Target, endo-polygalacturonase from Diabrotica virgifera virgifera (possibly a single domain): MVFNGIKCTGSHGLSFSAGSNTNDHAKYATINNITFSNCELKDGAIGIHVKTKRGTGLITNVTYDHITMTGMQKDGIYINQDYGDVGNTTRDFQITNLKVSNVEGSIHGKGARAVHIVCNDKKCANWQWSNIDISGGAKDYCNFHPTGFDC

Starting binder, a 124-residue nanobody (VHH): QVQLQESGGGLVQAGGSLKLSCTASGLTDDITAMGWFRQIARKKREFVASIGINSGRTNYLDSVKGRFIISRDDAKNTLYLQMNSLKPEDTAVYYCAALDDYPFSTDAELYDYWGQGTQVTVSS

The predicted pose of the binder on its target:
Amino acid sequence: MVFNGIKCTGSHGLSFSAGSNTNDHAKYATINNITFSNCELKDGAIGIHVKTKRGTGLITNVTYDHITMTGMQKDGIYINQDYGDVGNTTRDFQITNLKVSNVEGSIHGKGARAVHIVCNDKKCANWQWSNIDISGGAKDYCNFHPTGFDC
Amino acid sequence: QVQLQESGGGLVQAGGSLKLSCTASGLTDDITAMGWFRQIARKKREFVASIGINSGRTNYLDSVKGRFIISRDDAKNTLYLQMNSLKPEDTAVYYCAALDDYPFSTDAELYDYWGQGTQVTVSS
């Protein structure tokens, strides 16, 4: 699945989620082969947002390339394995082969972060990040470190 | 649309108690936390307490820990703040707020939805 040349103003950004807010019926899910390229985001909430909730699964072969984001109110890039504040970062979703390159822009919110990674490090692997230049906000946070990006 | 309405404010003597309520409508699956902020005159809104919608995890401003209790009734879509052992410095307009598409934060600028506020006045 390829999303090329997306232009958005005032949106939730380039986002997807996996899993459920409840424990009872969470099923194994697979998200594979998603590409966002040549996208421009203005005055939204979060620019790039990958979310996992309760459940198990695989998110793999996801690419963000040539993304411009300006005036984001919240985070620039947020990869969150505890989306919905469900109690821990030990989610069973694997996030592998996440490529992020040529991302530039700015964030507006003073308490927000340009890069924010909340990951179960046993479930995250092969993240190749390069050429990330997002200004503004508070310090980055990464509990998992992509190759090619110094958090 | 998300709408928040506070009630329960008023005048109370120091050492007394009040219970604030916030009724919510239009909450979506992307609302991750709700909380209370307070504002004195022309100062920035100060974080008071929050509760995670799914986890029930609570966070408190240090100066209110042990005195204030945040809770939520899922069936009524109502957020509460039980305020005990009130002090004159607790005098403020109290706001209910909801956080969309983002984890817990004490930063008011990140909260997306706000009520109109309810006045709490604590006399000495």

The site comprised target strand residues such as Lys51 and Tyr78 and the loops carrying His12, Lys74, Asp75, Tyr83 and Asp85. The starting binder's CDR1 lay against Tyr83 and Gly84, CDR2 met Gly84 to Val86, and CDR3 reached both lysines and Tyr78. Numbering is sequential along each chain, not by an antibody scheme.

All structures and binding effects were computed, and none was measured. Each round altered the best design so far, called the parent.

## Round 1

Introducing p.Leu99Thr/p.Pro103Arg gave a much weaker predicted binder. In the parent's CDR3, Leu99 had only grazed target Lys74, while Pro103 rested against target Tyr78. The variant could not be placed reliably on the target. Replacing a rigid proline with a long, charged side chain may have disturbed the loop, but the two changes were not separated.

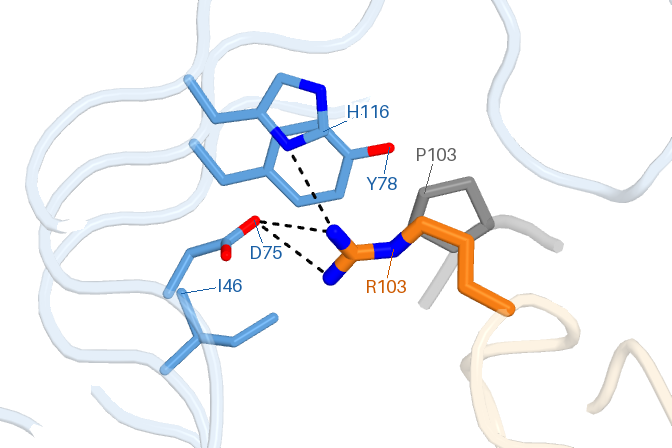
Close-up of p.Pro103Arg with target Ile46, Asp75, Tyr78 and His116, showing the old side chain in gray, the new one in orange and target residues in blue. In every panel, a dashed line is a polar contact in that particular model; a bond that most other predictions lack is treated as absent in the text.

## Round 2

For the p.Leu99Tyr/p.Asp101Val variant, modelled binding was weaker than the parent's. In CDR3, Asp101 had formed a salt bridge with target Lys51 and hydrogen bonds with His12 and Tyr83. Valine could make neither kind of bond and instead packed against target Ile46, His49, Lys74 and Tyr78, while Tyr99 found no stable contact. Binder Asp30 took up a salt bridge with Lys51, but binder Pro103 left Tyr78. Loss of the carboxylate at 101 was a plausible, though not isolated, cause.

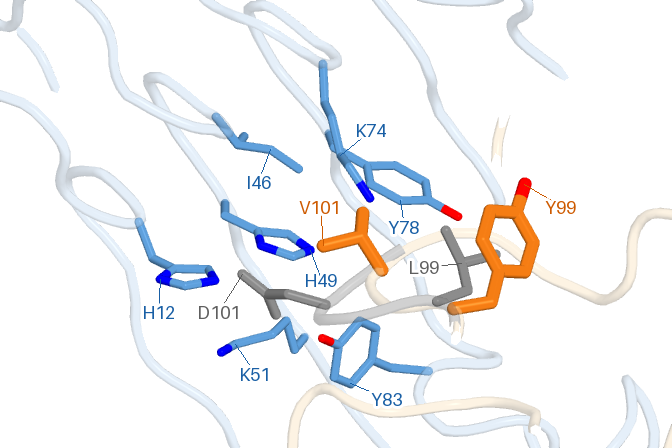
Close-up of p.Leu99Tyr/p.Asp101Val with target His12, Lys51, Lys74, Tyr78 and Tyr83.

## Round 3

Against the parent, p.Tyr102Asp likely lost on predicted binding. This CDR3 tyrosine had lain against target Lys74, Asp75 and Tyr78 and hydrogen-bonded to Asp75. With aspartate, no dependable binding arrangement emerged. The change removed a broad aromatic surface and may have put a negative charge beside target Asp75.

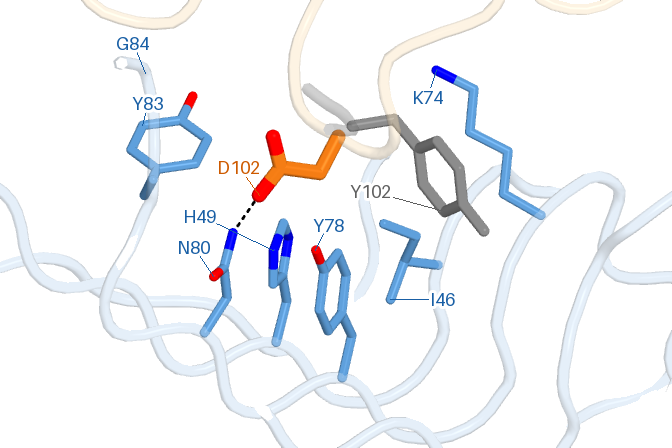
Close-up of p.Tyr102Asp with target Ile46, His49, Lys74, Tyr78 and Tyr83.

## Round 4

The computed effect of p.Glu109Tyr on binding was roughly neutral. Glu109 in CDR3 had only brushed target Gln73 and Lys110, whereas tyrosine packed against Gln73, His108 and Gly109. The added contact brought no clear benefit, and the starting design remained the parent.

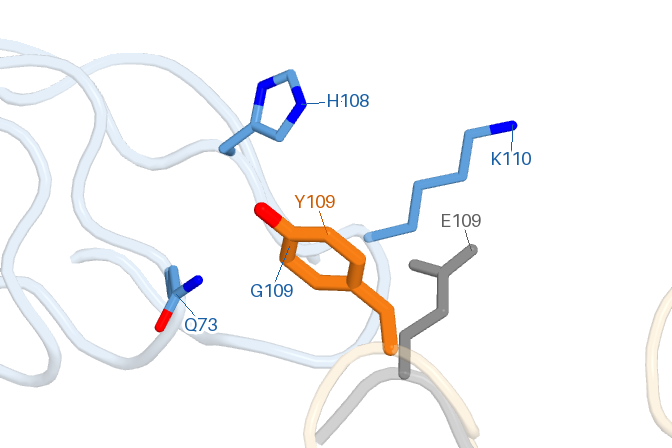
Close-up of p.Glu109Tyr with target Gln73, His108, Gly109 and Lys110.

## Round 5

The p.Asp30Leu variant was probably a better binder, according to the prediction. In CDR1, Asp30 had hydrogen-bonded to target Tyr83, whereas leucine packed against target His12. Binder Pro103 gained contact with target Asp85 and binder Glu109 bonded to the target Lys110 backbone, although CDR2 lost some of its hold on Gly84 to Val86. A nonpolar side chain may have suited the histidine ring better than a carboxylate, which is costly to strip of water. The change was carried forward.

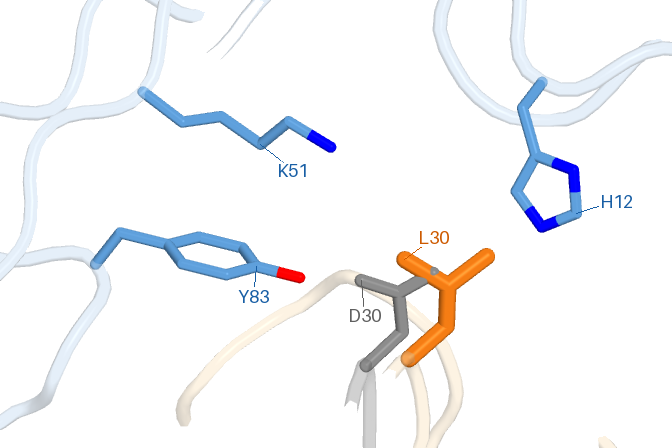
Close-up of p.Asp30Leu with target His12, Lys51 and Tyr83.

## Round 6

As a result of p.Leu110Phe, predicted affinity rose. This CDR3 position kept its packing and backbone hydrogen bond with target Lys74, and the ring extended over target Gly111 and Ala112. Such small residues leave a surface that a flat aromatic group can approach closely, which may explain the gain. Binder Tyr102 also acquired a hydrogen bond to target His116, while binder Asp107 and Glu109 gave up contacts. This variant became the parent.

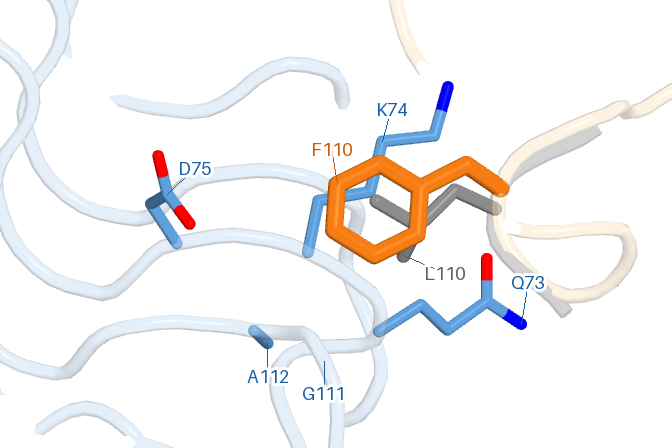
Close-up of p.Leu110Phe with target Lys74, Gly111 and Ala112.

## Round 7

With p.Pro103Tyr, the binder ended up far weaker in the model. The CDR3 proline had nestled against target Tyr78 and Asp85, whereas tyrosine lay against His116. The neighboring binder Tyr102 lost contact with target Ile46, and binder Asn54 with target Asn21. Proline's compact ring and restricted backbone probably helped shape the loop for this surface.

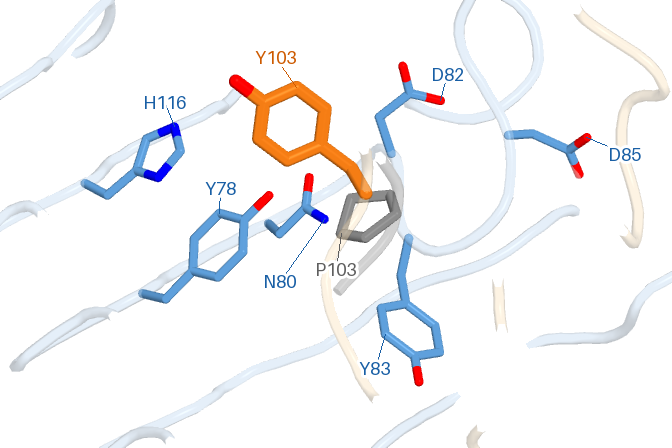
Close-up of p.Pro103Tyr with target Tyr78, Tyr83, Asp85 and His116.

## Round 8

For p.Phe104Leu, computed binding fell far below the parent's. Phe104 in CDR3 had scarcely reached target Asp85, and leucine actually packed against it. Binder Ser55 gained a hydrogen bond to Asp85, while binder Tyr102 lost its bond to target His116. These small shifts did not account for so large a drop, and the phenylalanine may have supported the loop from within.

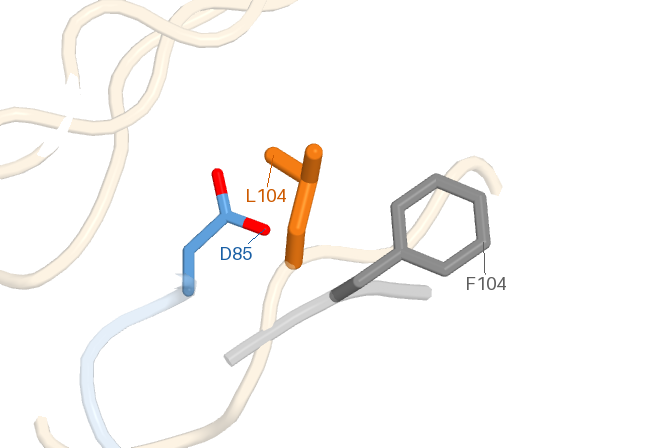
Close-up of p.Phe104Leu with target Asp85.

## Round 9

Compared with the parent, p.Tyr102Phe was predicted to lose on binding. Phenylalanine preserved the packing of this CDR3 position against target Ile46, Lys74, Asp75 and Tyr78, but not the hydrogen bonds to Asp75 and His116. Because only the hydroxyl was removed, the result suggested that this partly polar pocket rewarded hydrogen bonding in addition to an aromatic ring.

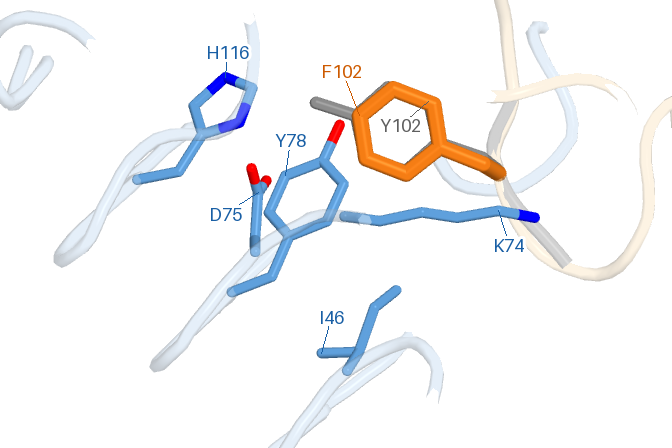
Close-up of p.Tyr102Phe with target Ile46, Lys74, Asp75, Tyr78 and His116.

## Round 10

The modelled effect of p.Asn54Tyr/p.Asp100Glu on binding was favorable. In CDR2, Asn54 had simply touched target Asn21, whereas tyrosine also hydrogen-bonded to it and packed against target Gly84. In CDR3, Glu100 kept the aspartate's hydrogen bond to target His12 and backbone bond to Lys74, and its longer side chain added packing on His12. Binder Leu30 gained a backbone bond to target Tyr83, although binder Tyr102 lost some packing and framework Lys44 came near the like-charged target Lys110. Greater reach at either position could have helped, and both changes were carried forward.

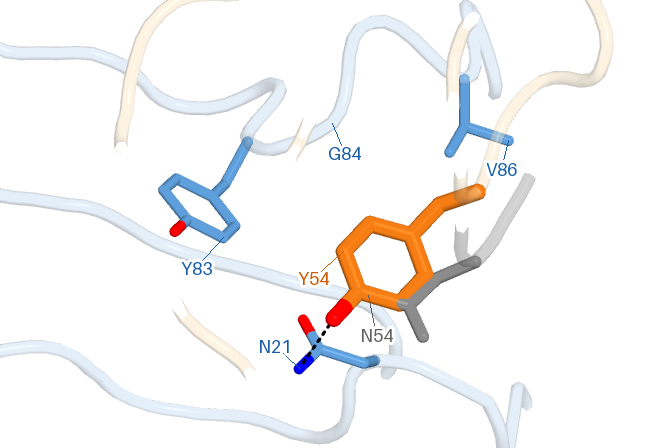
Close-up of p.Asn54Tyr with target Asn21, Tyr83, Gly84 and Val86.

## Round 11

The p.Pro103Tyr/p.Asp107Asn variant was probably a worse binder by the computation. Within CDR3, Asn107 retained the aspartate's hydrogen bond to the target Lys110 backbone. Tyr103 kept the proline's contact with target Asp85 but also pressed on His116, from which binder Tyr102 lost both packing and a hydrogen bond. Together with round 7, this pointed to the proline replacement as the likelier cause.

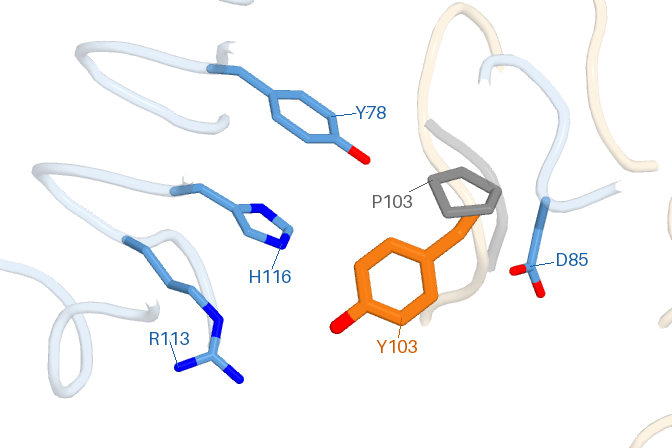
Close-up of p.Pro103Tyr with target Tyr78, Asp85, Arg113 and His116.

## Round 12

With p.Tyr54Ile/p.Ser55Glu, predicted affinity was neither clearly gained nor lost. In CDR2, isoleucine packed against target Asn21, Tyr83 and Gly84 but lacked the tyrosine's hydrogen bond to Asn21. Ser55 had only skimmed target Gly84 to Val86, whereas glutamate packed there and formed salt bridges with target Arg54 and Arg91. Binder Leu30 and Arg57 each lost a hydrogen bond. Gains and losses may have cancelled, and the parent was retained.

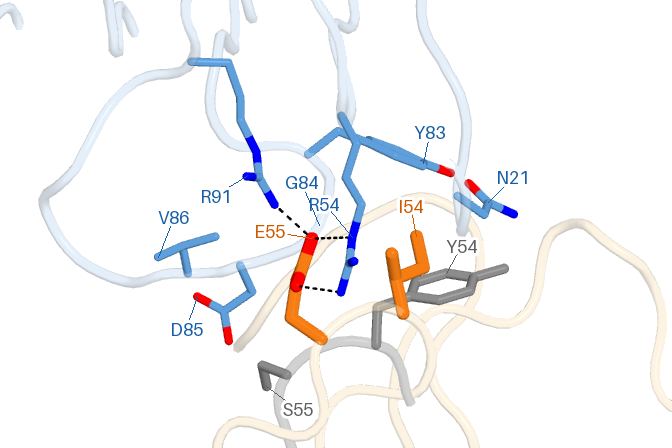
Close-up of p.Tyr54Ile/p.Ser55Glu with target Asn21, Arg54, Gly84, Asp85 and Arg91.

## Round 13

Swapping in p.Thr32Phe left a much weaker binder in the prediction. Thr32 in CDR1 had rested against target Tyr83, and phenylalanine contacted both Tyr83 and Gly84. Binder Leu30 lost its backbone bond to Tyr83, and binder Tyr54 moved from target Asn21 to Val86. Although binder Ser55 gained bonds to target Asp85, the bulky ring appeared to displace its neighbors from better positions.

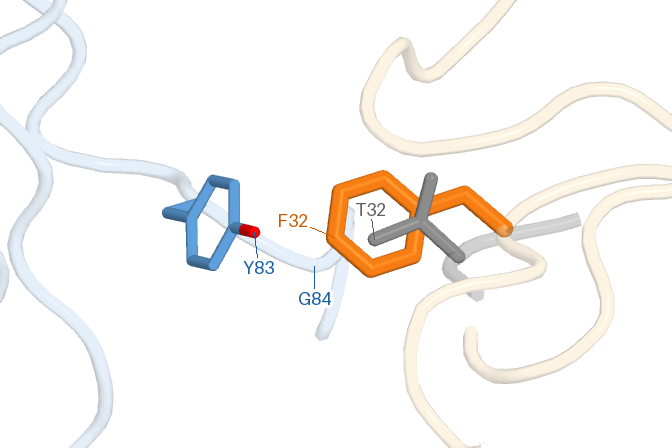
Close-up of p.Thr32Phe with target Tyr83 and Gly84.

## Round 14

For p.Asp29Thr/p.Asp101Ser, modelled binding was far weaker than the parent's. Position 29 in CDR1 made only glancing contact with target Asn21 and Tyr83, before and after. In CDR3, serine gave up Asp101's salt bridge with target Lys51, its hydrogen bond to Tyr83 and its close packing on His49 and Tyr83. As in round 2, the missing carboxylate was the likelier cause, though it was again not tested alone.

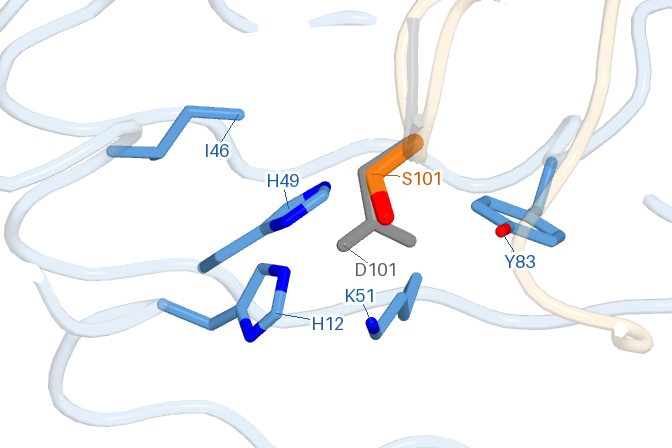
Close-up of p.Asp101Ser with target His49, Lys51 and Tyr83.

## Round 15

Against the parent, p.Thr32Pro/p.Tyr54Met lost heavily on predicted binding. Proline in CDR1 largely gave up the threonine's contact with target Tyr83. Methionine in CDR2 lay against target Val86, abandoning the tyrosine's contacts with Asn21 and Gly84. Binder Glu100 also lost its hydrogen bond to target His12, and binder Asp101 its packing on Tyr83. Either change could have loosened the fit around Tyr83 and Gly84.

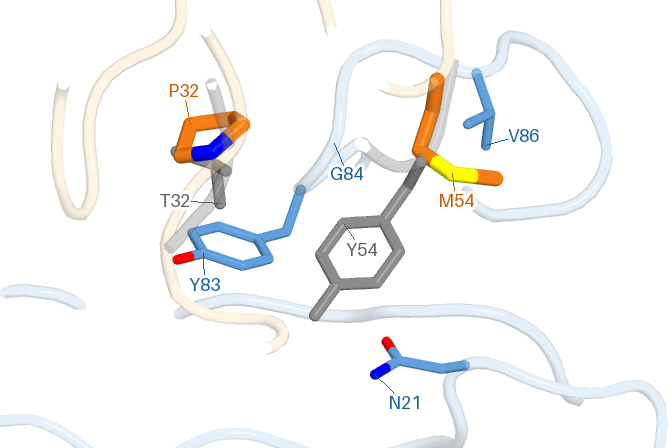
Close-up of p.Thr32Pro/p.Tyr54Met with target Asn21, Tyr83, Gly84 and Val86.

## Final design

The best design came from round 10 and carried p.Asp30Leu/p.Asn54Tyr/p.Asp100Glu/p.Leu110Phe. Its interface was modelled with confidence, and its predicted binding was far better than that of the starting design.

Final sequence: QVQLQESGGGLVQAGGSLKLSCTASGLTDLITAMGWFRQIARKKREFVASIGIYSGRTNYLDSVKGRFIISRDDAKNTLYLQMNSLKPEDTAVYYCAALEDYPFSTDAEFYDYWGQGTQVTVSS

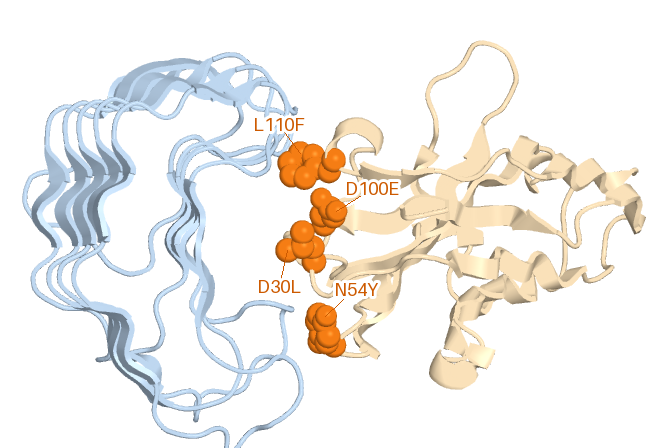
The final complex, with the target in pale blue, the binder in pale orange and side chains that differ from the start as orange spheres.

The predictions favored a CDR3 core with a carboxylate at 101 facing target Lys51 and Tyr83, tyrosine at 102 bonding to target Asp75 and His116, proline at 103 and phenylalanine at 104. Around it, they favored nonpolar leucine at 30 against target His12, compact threonine at 32 against target Tyr83, and an aromatic ring at 110 over target Gly111 and Ala112. Tyr54 and Glu100 were favored as a pair, though isoleucine at 54 did about as well when accompanied by Glu55. Salt bridges from binder Arg57 to target Asp85 and from binder Asp112 to target Lys74 were present at both start and finish but went untested.

The predictions argued against bulky replacements at binder positions 32 and 103, a leucine at 104, and removal of the polar groups at 101 and 102. Extra contact alone was a poor guide, and the favored changes added packing while leaving that CDR3 core in place.